Designing a helical minibinder against a bacterial phosphoesterase

How can a pair of helices hold on to a surface made mostly of loops, where greasy side chains sit among amides and charges? That is the problem at this site on a bacterial phosphoesterase. Covering nonpolar groups generally helps association, but burying a polar group without giving it a partner carries a cost. All structures and binding outcomes here come from computation, and none has been checked by experiment.

The target sequence is: MNPALLQNNRVDNKKGGVKIVVLSDTHIPQVAEELPSKIYDELKSADLLLHAGDITSLIFLKNLQKLVKEIKAVYGNMDELGLRKILPRKEVIKVNGFSIGLIHGWGAPSGLIDLAEKEFQEKKPDIIIFGHSHQPLSLNKNGILFFNPGSPTDKVFSGENSYGIILIDDRIDAKIVRL

The 63-residue starting binder is: SLSEIIDELLKIMDKIFKLIREAYKLWEKASKGEKEKIKNLIQFLYDLYDFVDDIRKKVAKLQ

Here is the predicted structure of the unmutated complex.
């Protein structure tokens, strides 16, 4: 079974918690040919990879699928049409009883938090993961953790490359890791 | 046909992607002063990609 095509949106119950690697705006191969090697090392121990969009090629997504146990991704505005046809615009994933909203986002960076909150207003997740701005962010608002991992590859619009690590056991521990 | 128009729009988007990749290579090698101009070029190319994609979506809705 292809990990990227998992039939349920649930990752539960590992002793020591669930390790999630969070990527966004990788833009491979448009911006870079590969991820920084540190991220490939992170993926070896990850239980789940979440990608918030702008991947941007199907080939790269397939390569990521081979490296991790489970992957969930949404499409962004720069993703190849083939990815937009097979990936959702937004997703909700459940991990150890917590819910994670995943969306790429659009428009101006200053509006992304409000946009993301509105997109999941029917049932508020514990975390909303988004991308688009290439700017890392971790902010609690209205009982939701808003989390943008930044871009691990874009040196032009991101002042400092980054990715995310989220550990979920009986609580959520989310970190931006700067490269 | 509308399908043929969509195919041509997709080809244009692919060419814009390739231009963005080339512009990133230029940015990497550019002097500090030139980097800002190339960054503006990359932004224009992203905007152009989005504009062509919007046209594609409108044509697709006619089907």

The binder's first helix runs past the target's Leu81, Met78, Gln30, Val31 and Asp154 to Val156. Its second helix faces Val156, Phe157, Asn77, Met78 and Arg84. Each round alters the best design so far, and every change is to a binder residue.

Round 1. Is the D50N variant worth pursuing for binding?

Prediction: Not for binding, which is about unchanged. Asp50, on the second helix, hydrogen-bonds to the target's Asn77, and the neutral Asn50 does the same, suggesting that this bond needs no charge. The binder's Phe17 loses contact with target Met78 at no evident cost. The starting design stays.

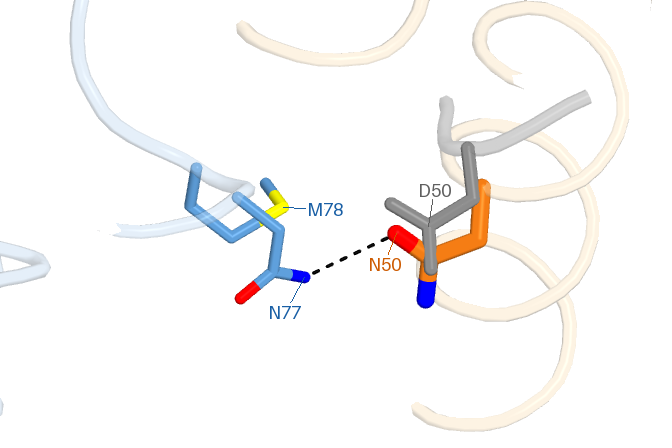
D50N beside target Asn77 and Met78, with the old side chain gray, the new one orange and the target's residues blue. Each close-up shows one of several predicted models, with close polar atoms joined by dashes; the discussion ignores those that don't recur across predictions.

Round 2. Rank D53N against the best design so far: which binds more strongly?

Prediction: Neither; they look equivalent. Asp53, on the second helix, forms a salt bridge with the target's Arg84, whereas Asn53 only grazes it. The bridge may be worth little because water competes well for both charges. Asp53 is retained.

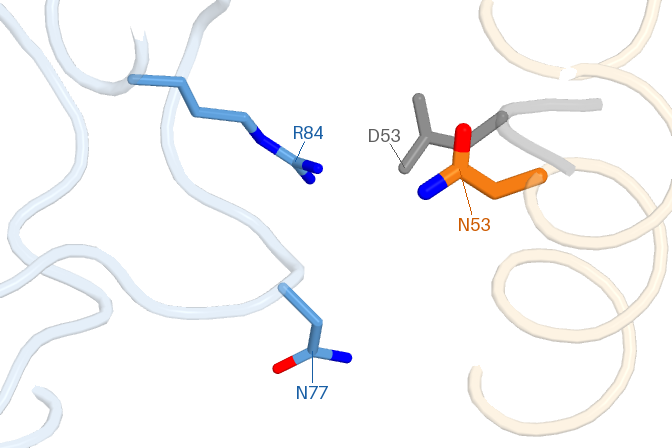
D53N with target Asn77 and Arg84.

Round 3. Does I20L/Y46N bring about stronger binding?

Prediction: No, binding weakens. Ile20, on the first helix, only brushes target Met78, while Tyr46, on the second, rests against Met78 and Phe157. The variant cannot be placed reliably, so its contacts are unknown. Trading a ring for a small amide between nonpolar partners is a plausible cause, though Leu20 may contribute. Both changes are dropped.

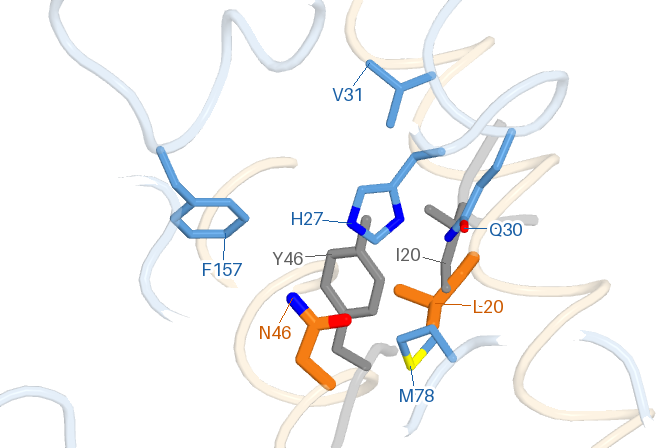
I20L/Y46N with target His27, Gln30, Val31, Met78 and Phe157.

Round 4. Should R21Y be considered a downgrade?

Prediction: Yes, it is a downgrade in binding. Arg21, on the first helix, lies against the target's Gln30. With tyrosine the model finds no dependable binding arrangement. A stiff ring may fit this polar loop less well than a long, flexible, charged chain. Arg21 stays.

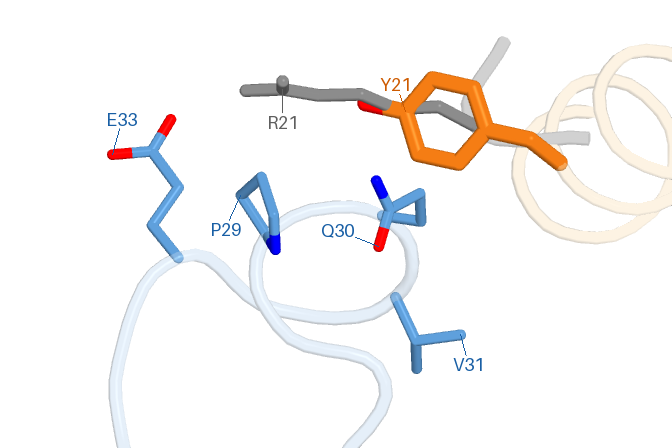
R21Y with target Pro29, Gln30, Val31 and Glu33.

Round 5. Does W27Y/Y46L improve binding to the target?

Prediction: No, it makes binding worse. Trp27, on the first helix, covers target Lys155 and Val156, and Tyr46 covers Met78 and Phe157. Both replacements are smaller and may leave nonpolar surface exposed, but the variant's position is too uncertain to tell, and neither change can be blamed alone. Neither is kept.

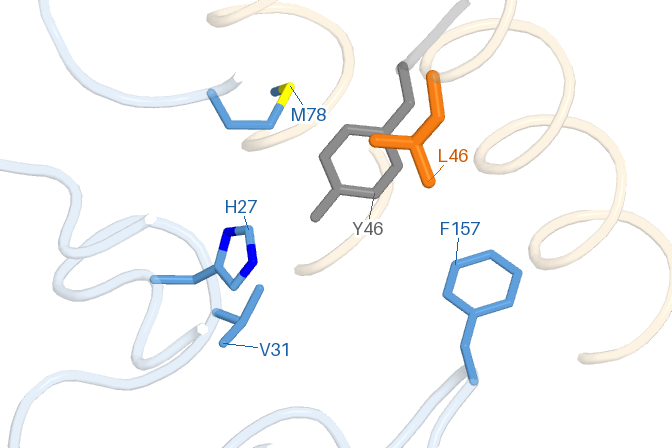
The Y46L change with target His27, Val31, Met78 and Phe157.

Round 6. Following F17M, how does the binder compare with the best design so far?

Prediction: It binds better. On the first helix, Met17 touches target Gln30 and Met78 just as Phe17 does, so the contacts alone do not explain the gain. A flexible thioether chain may settle between them more easily than a rigid ring. F17M is carried forward.

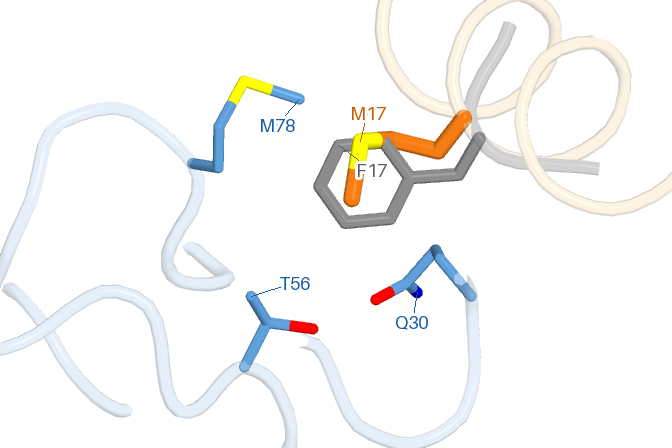
F17M with target Gln30, Thr56 and Met78.

Round 7. Is the L10I/Y46F variant worth pursuing for binding?

Prediction: Yes, it binds better. Ile10, on the first helix, keeps leucine's contact with target Leu81, and Phe46 keeps tyrosine's contacts with Met78 and Phe157. The binder's Arg56 now also reaches Leu81. Removing a hydroxyl from nonpolar surroundings could help, as could the different branching of isoleucine, but their shares cannot be separated. Both join Met17 in the best design so far.

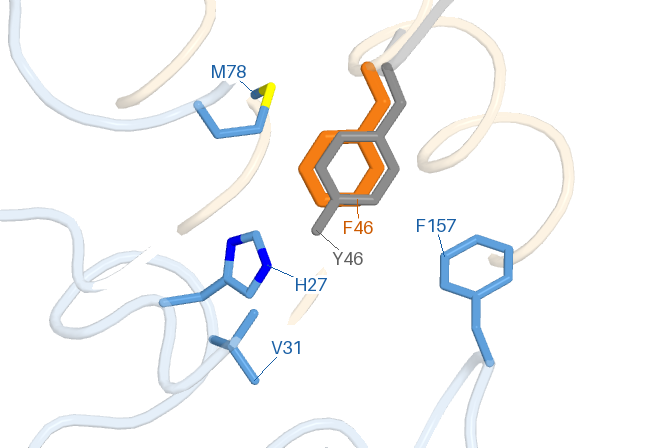
The Y46F change with target His27, Val31, Met78 and Phe157.

Round 8. Rank R21Y, made on this updated design, against the best design so far: which binds more strongly?

Prediction: The design with arginine does. Arg21 here lies along both Pro29 and Gln30 of the target, while Tyr21 holds only Gln30. The lost contact supports the idea that a ring follows this loop poorly. The change is set aside.

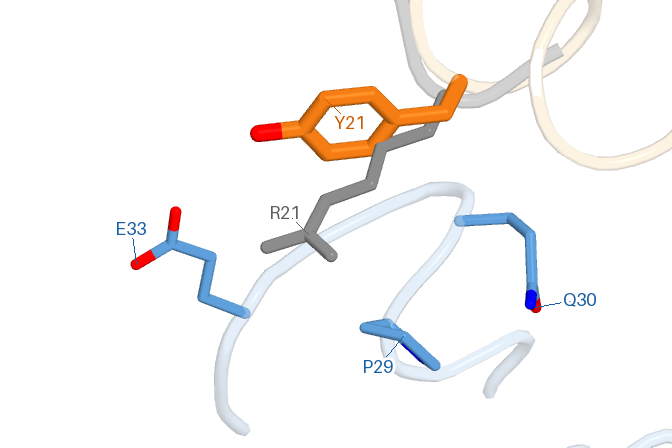
R21Y with target Pro29, Gln30 and Glu33.

Round 9. Does R21Y/Y24F bring about stronger binding?

Prediction: No, binding weakens sharply. Besides giving up Arg21 at Pro29 and Gln30, the variant alters Tyr24 on the first helix, which sits against target Val31, Asp154 and Val156 and hydrogen-bonds to Asp154. No trustworthy arrangement emerges. Phenylalanine lacks the hydroxyl for that bond, and since the drop exceeds that of R21Y alone, the hydroxyl probably matters. Both changes are discarded.

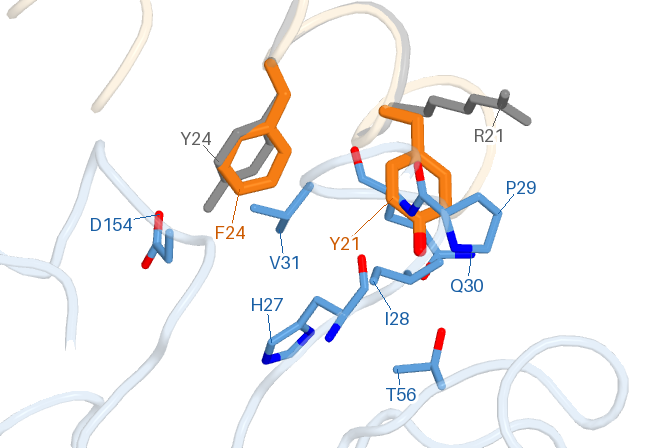
R21Y/Y24F laid onto the earlier design's pose, with target residues including Pro29, Gln30, Val31 and Asp154.

Round 10. Should I20M/I42L be considered a downgrade?

Prediction: Yes, binding declines. Ile20 only skims target Gln30 and Met78, whereas Met20 makes fuller contact with Met78. On the second helix, Leu42 meets Val156 and Phe157 as Ile42 does. These contacts offer no clear reason for the loss, though side-chain shape at either position could matter. Both isoleucines stay.

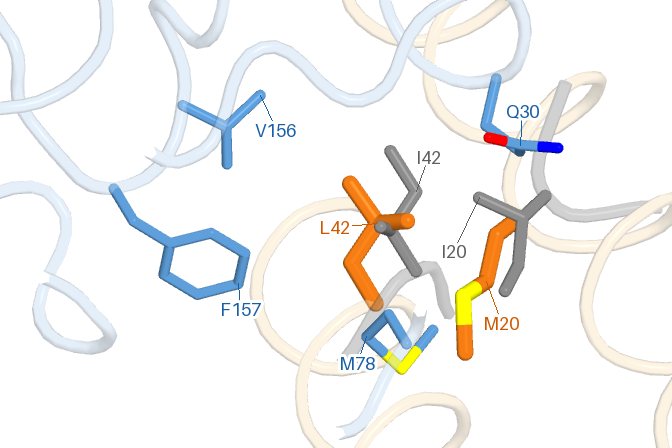
I20M/I42L with target Gln30, Met78, Val156 and Phe157.

Round 11. Does K39I/R56L improve binding to the target?

Prediction: No, it makes binding worse. Both positions are on the second helix. Ile39 keeps lysine's contacts with target Val156 and Phe157, but the binder's Ile42 loses Val156. Arg56 touches Leu81 despite lying near the like charge of target Arg84, while Leu56 has no lasting contact. Long charged residues also offer nonpolar stems, and their reach may be what is missed. Neither change is kept.

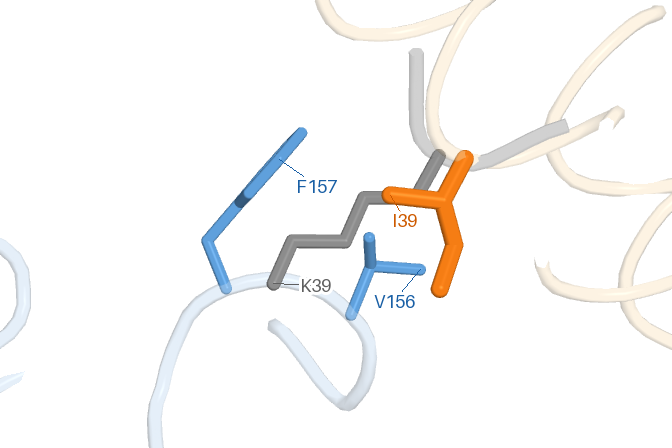
The K39I change with target Val156 and Phe157.

Round 12. Following R21M/K39I, how does the binder compare with the best design so far?

Prediction: It binds far worse. Arg21 lies on target Pro29 and Gln30, and Lys39 on Val156 and Phe157, but the variant has no reliable placement. Methionine is long and flexible, so arginine's charged tip may matter too, although Ile39 could account for the loss. Both changes are dropped.

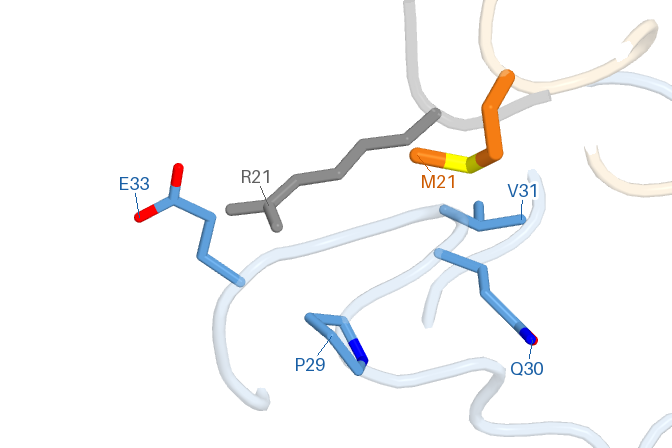
The R21M change with target Pro29, Gln30, Val31 and Glu33.

Round 13. Is the D50Y variant worth pursuing for binding?

Prediction: No, it binds worse. In this design Asp50 makes only glancing contact with target Asn77 and Met78, while Tyr50 presses against both. Given that asparagine is tolerated here in the starting design, the ring's bulk is a likelier problem than the lost charge. Asp50 stays.

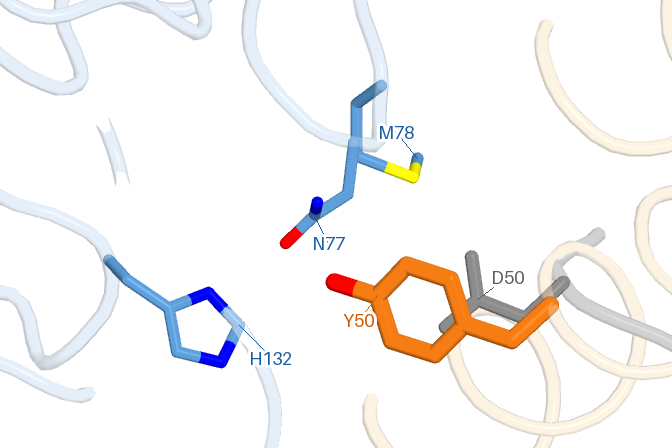
D50Y with target Asn77, Met78 and His132.

Round 14. Rank E28N/Y49H against the best design so far: which binds more strongly?

Prediction: The variant appears stronger. Glu28, on the first helix, only grazes target Lys155, and Asn28 makes no steady contact. On the second helix, His49 keeps tyrosine's contact with Met78 but gives up its hydrogen bond to Arg84. Meanwhile the binder's Met17 gains contact with target Thr56, and Asp50 with Asn77. A smaller ring might let the helices seat more closely, but neither change is tested alone. Both are carried forward.

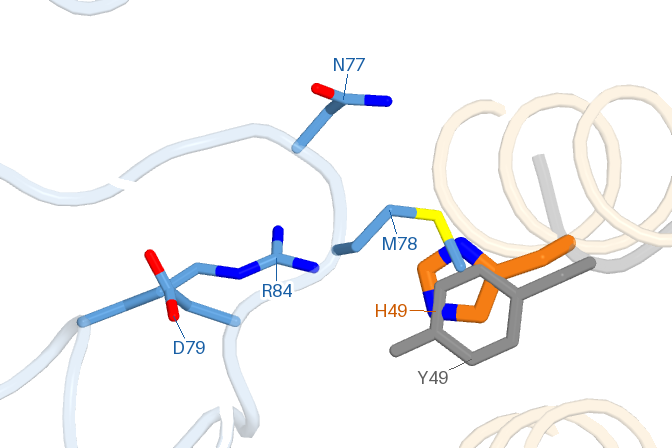
The Y49H change with target Asn77, Met78, Asp79 and Arg84.

Round 15. Does F46Y/R56E bring about stronger binding?

Prediction: No, binding weakens. Tyr46 touches the same target residues as Phe46, namely His27, Met78 and Phe157. Glu56 removes the like-charge pairing with target Arg84, but it loses Leu81 and finds no stable partner. That lost contact, a hydroxyl that is costly to bury, or both could be responsible. Neither change is kept.

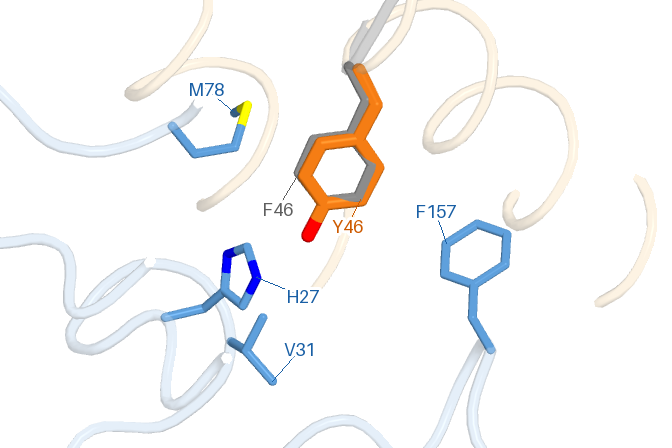
The F46Y change with target His27, Val31, Met78 and Phe157.

The best design overall comes from round 14 and carries L10I/F17M/E28N/Y46F/Y49H. It is predicted to bind far better than the starting design, and its interface is modelled with confidence.

Its sequence is: SLSEIIDELIKIMDKIMKLIREAYKLWNKASKGEKEKIKNLIQFLFDLHDFVDDIRKKVAKLQ

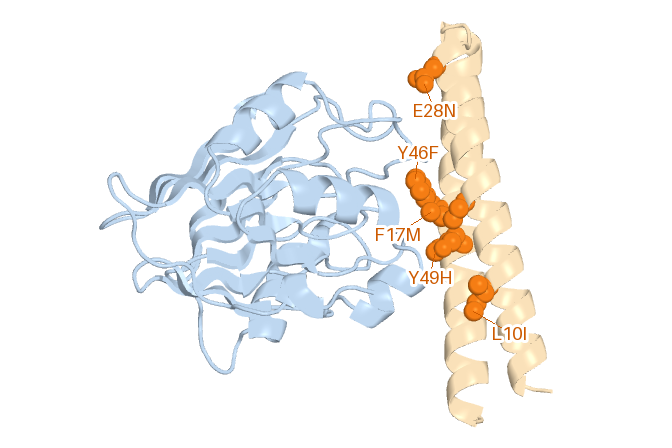
The whole final complex, with the target pale blue, the binder pale orange and the side chains that differ from the start as orange spheres.

What does this target want from a binder? The predictions favor well-fitted nonpolar contact around its Met78 and Phe157. Flexible methionine at binder position 17 has the most direct support. Phe46 between those two target residues, His49 beside Met78 and Ile10 against Leu81 are favored as members of pairs. The binder's Trp27, Lys39 and Ile42 cover the target's Val156 loop and, like Ile20, are best retained, although they too are altered only in pairs.

Among polar groups, the predictions favor Arg21, which follows target Pro29 and Gln30 and forms a salt bridge with Glu33 in the final model, and Tyr24, which hydrogen-bonds to target Asp154. Position 50 suits a small polar side chain facing Asn77. The salt bridge from Asp53 to target Arg84 appears dispensable, and Arg56 seems worth keeping for its reach to Leu81 despite the nearby positive charge.

The predictions argue against tyrosine at 21 or 50 and, less directly, against losing the ring at 46, the hydroxyl at 24 or the long side chains at 39 and 56. At this site, more contact does not by itself mean stronger predicted binding.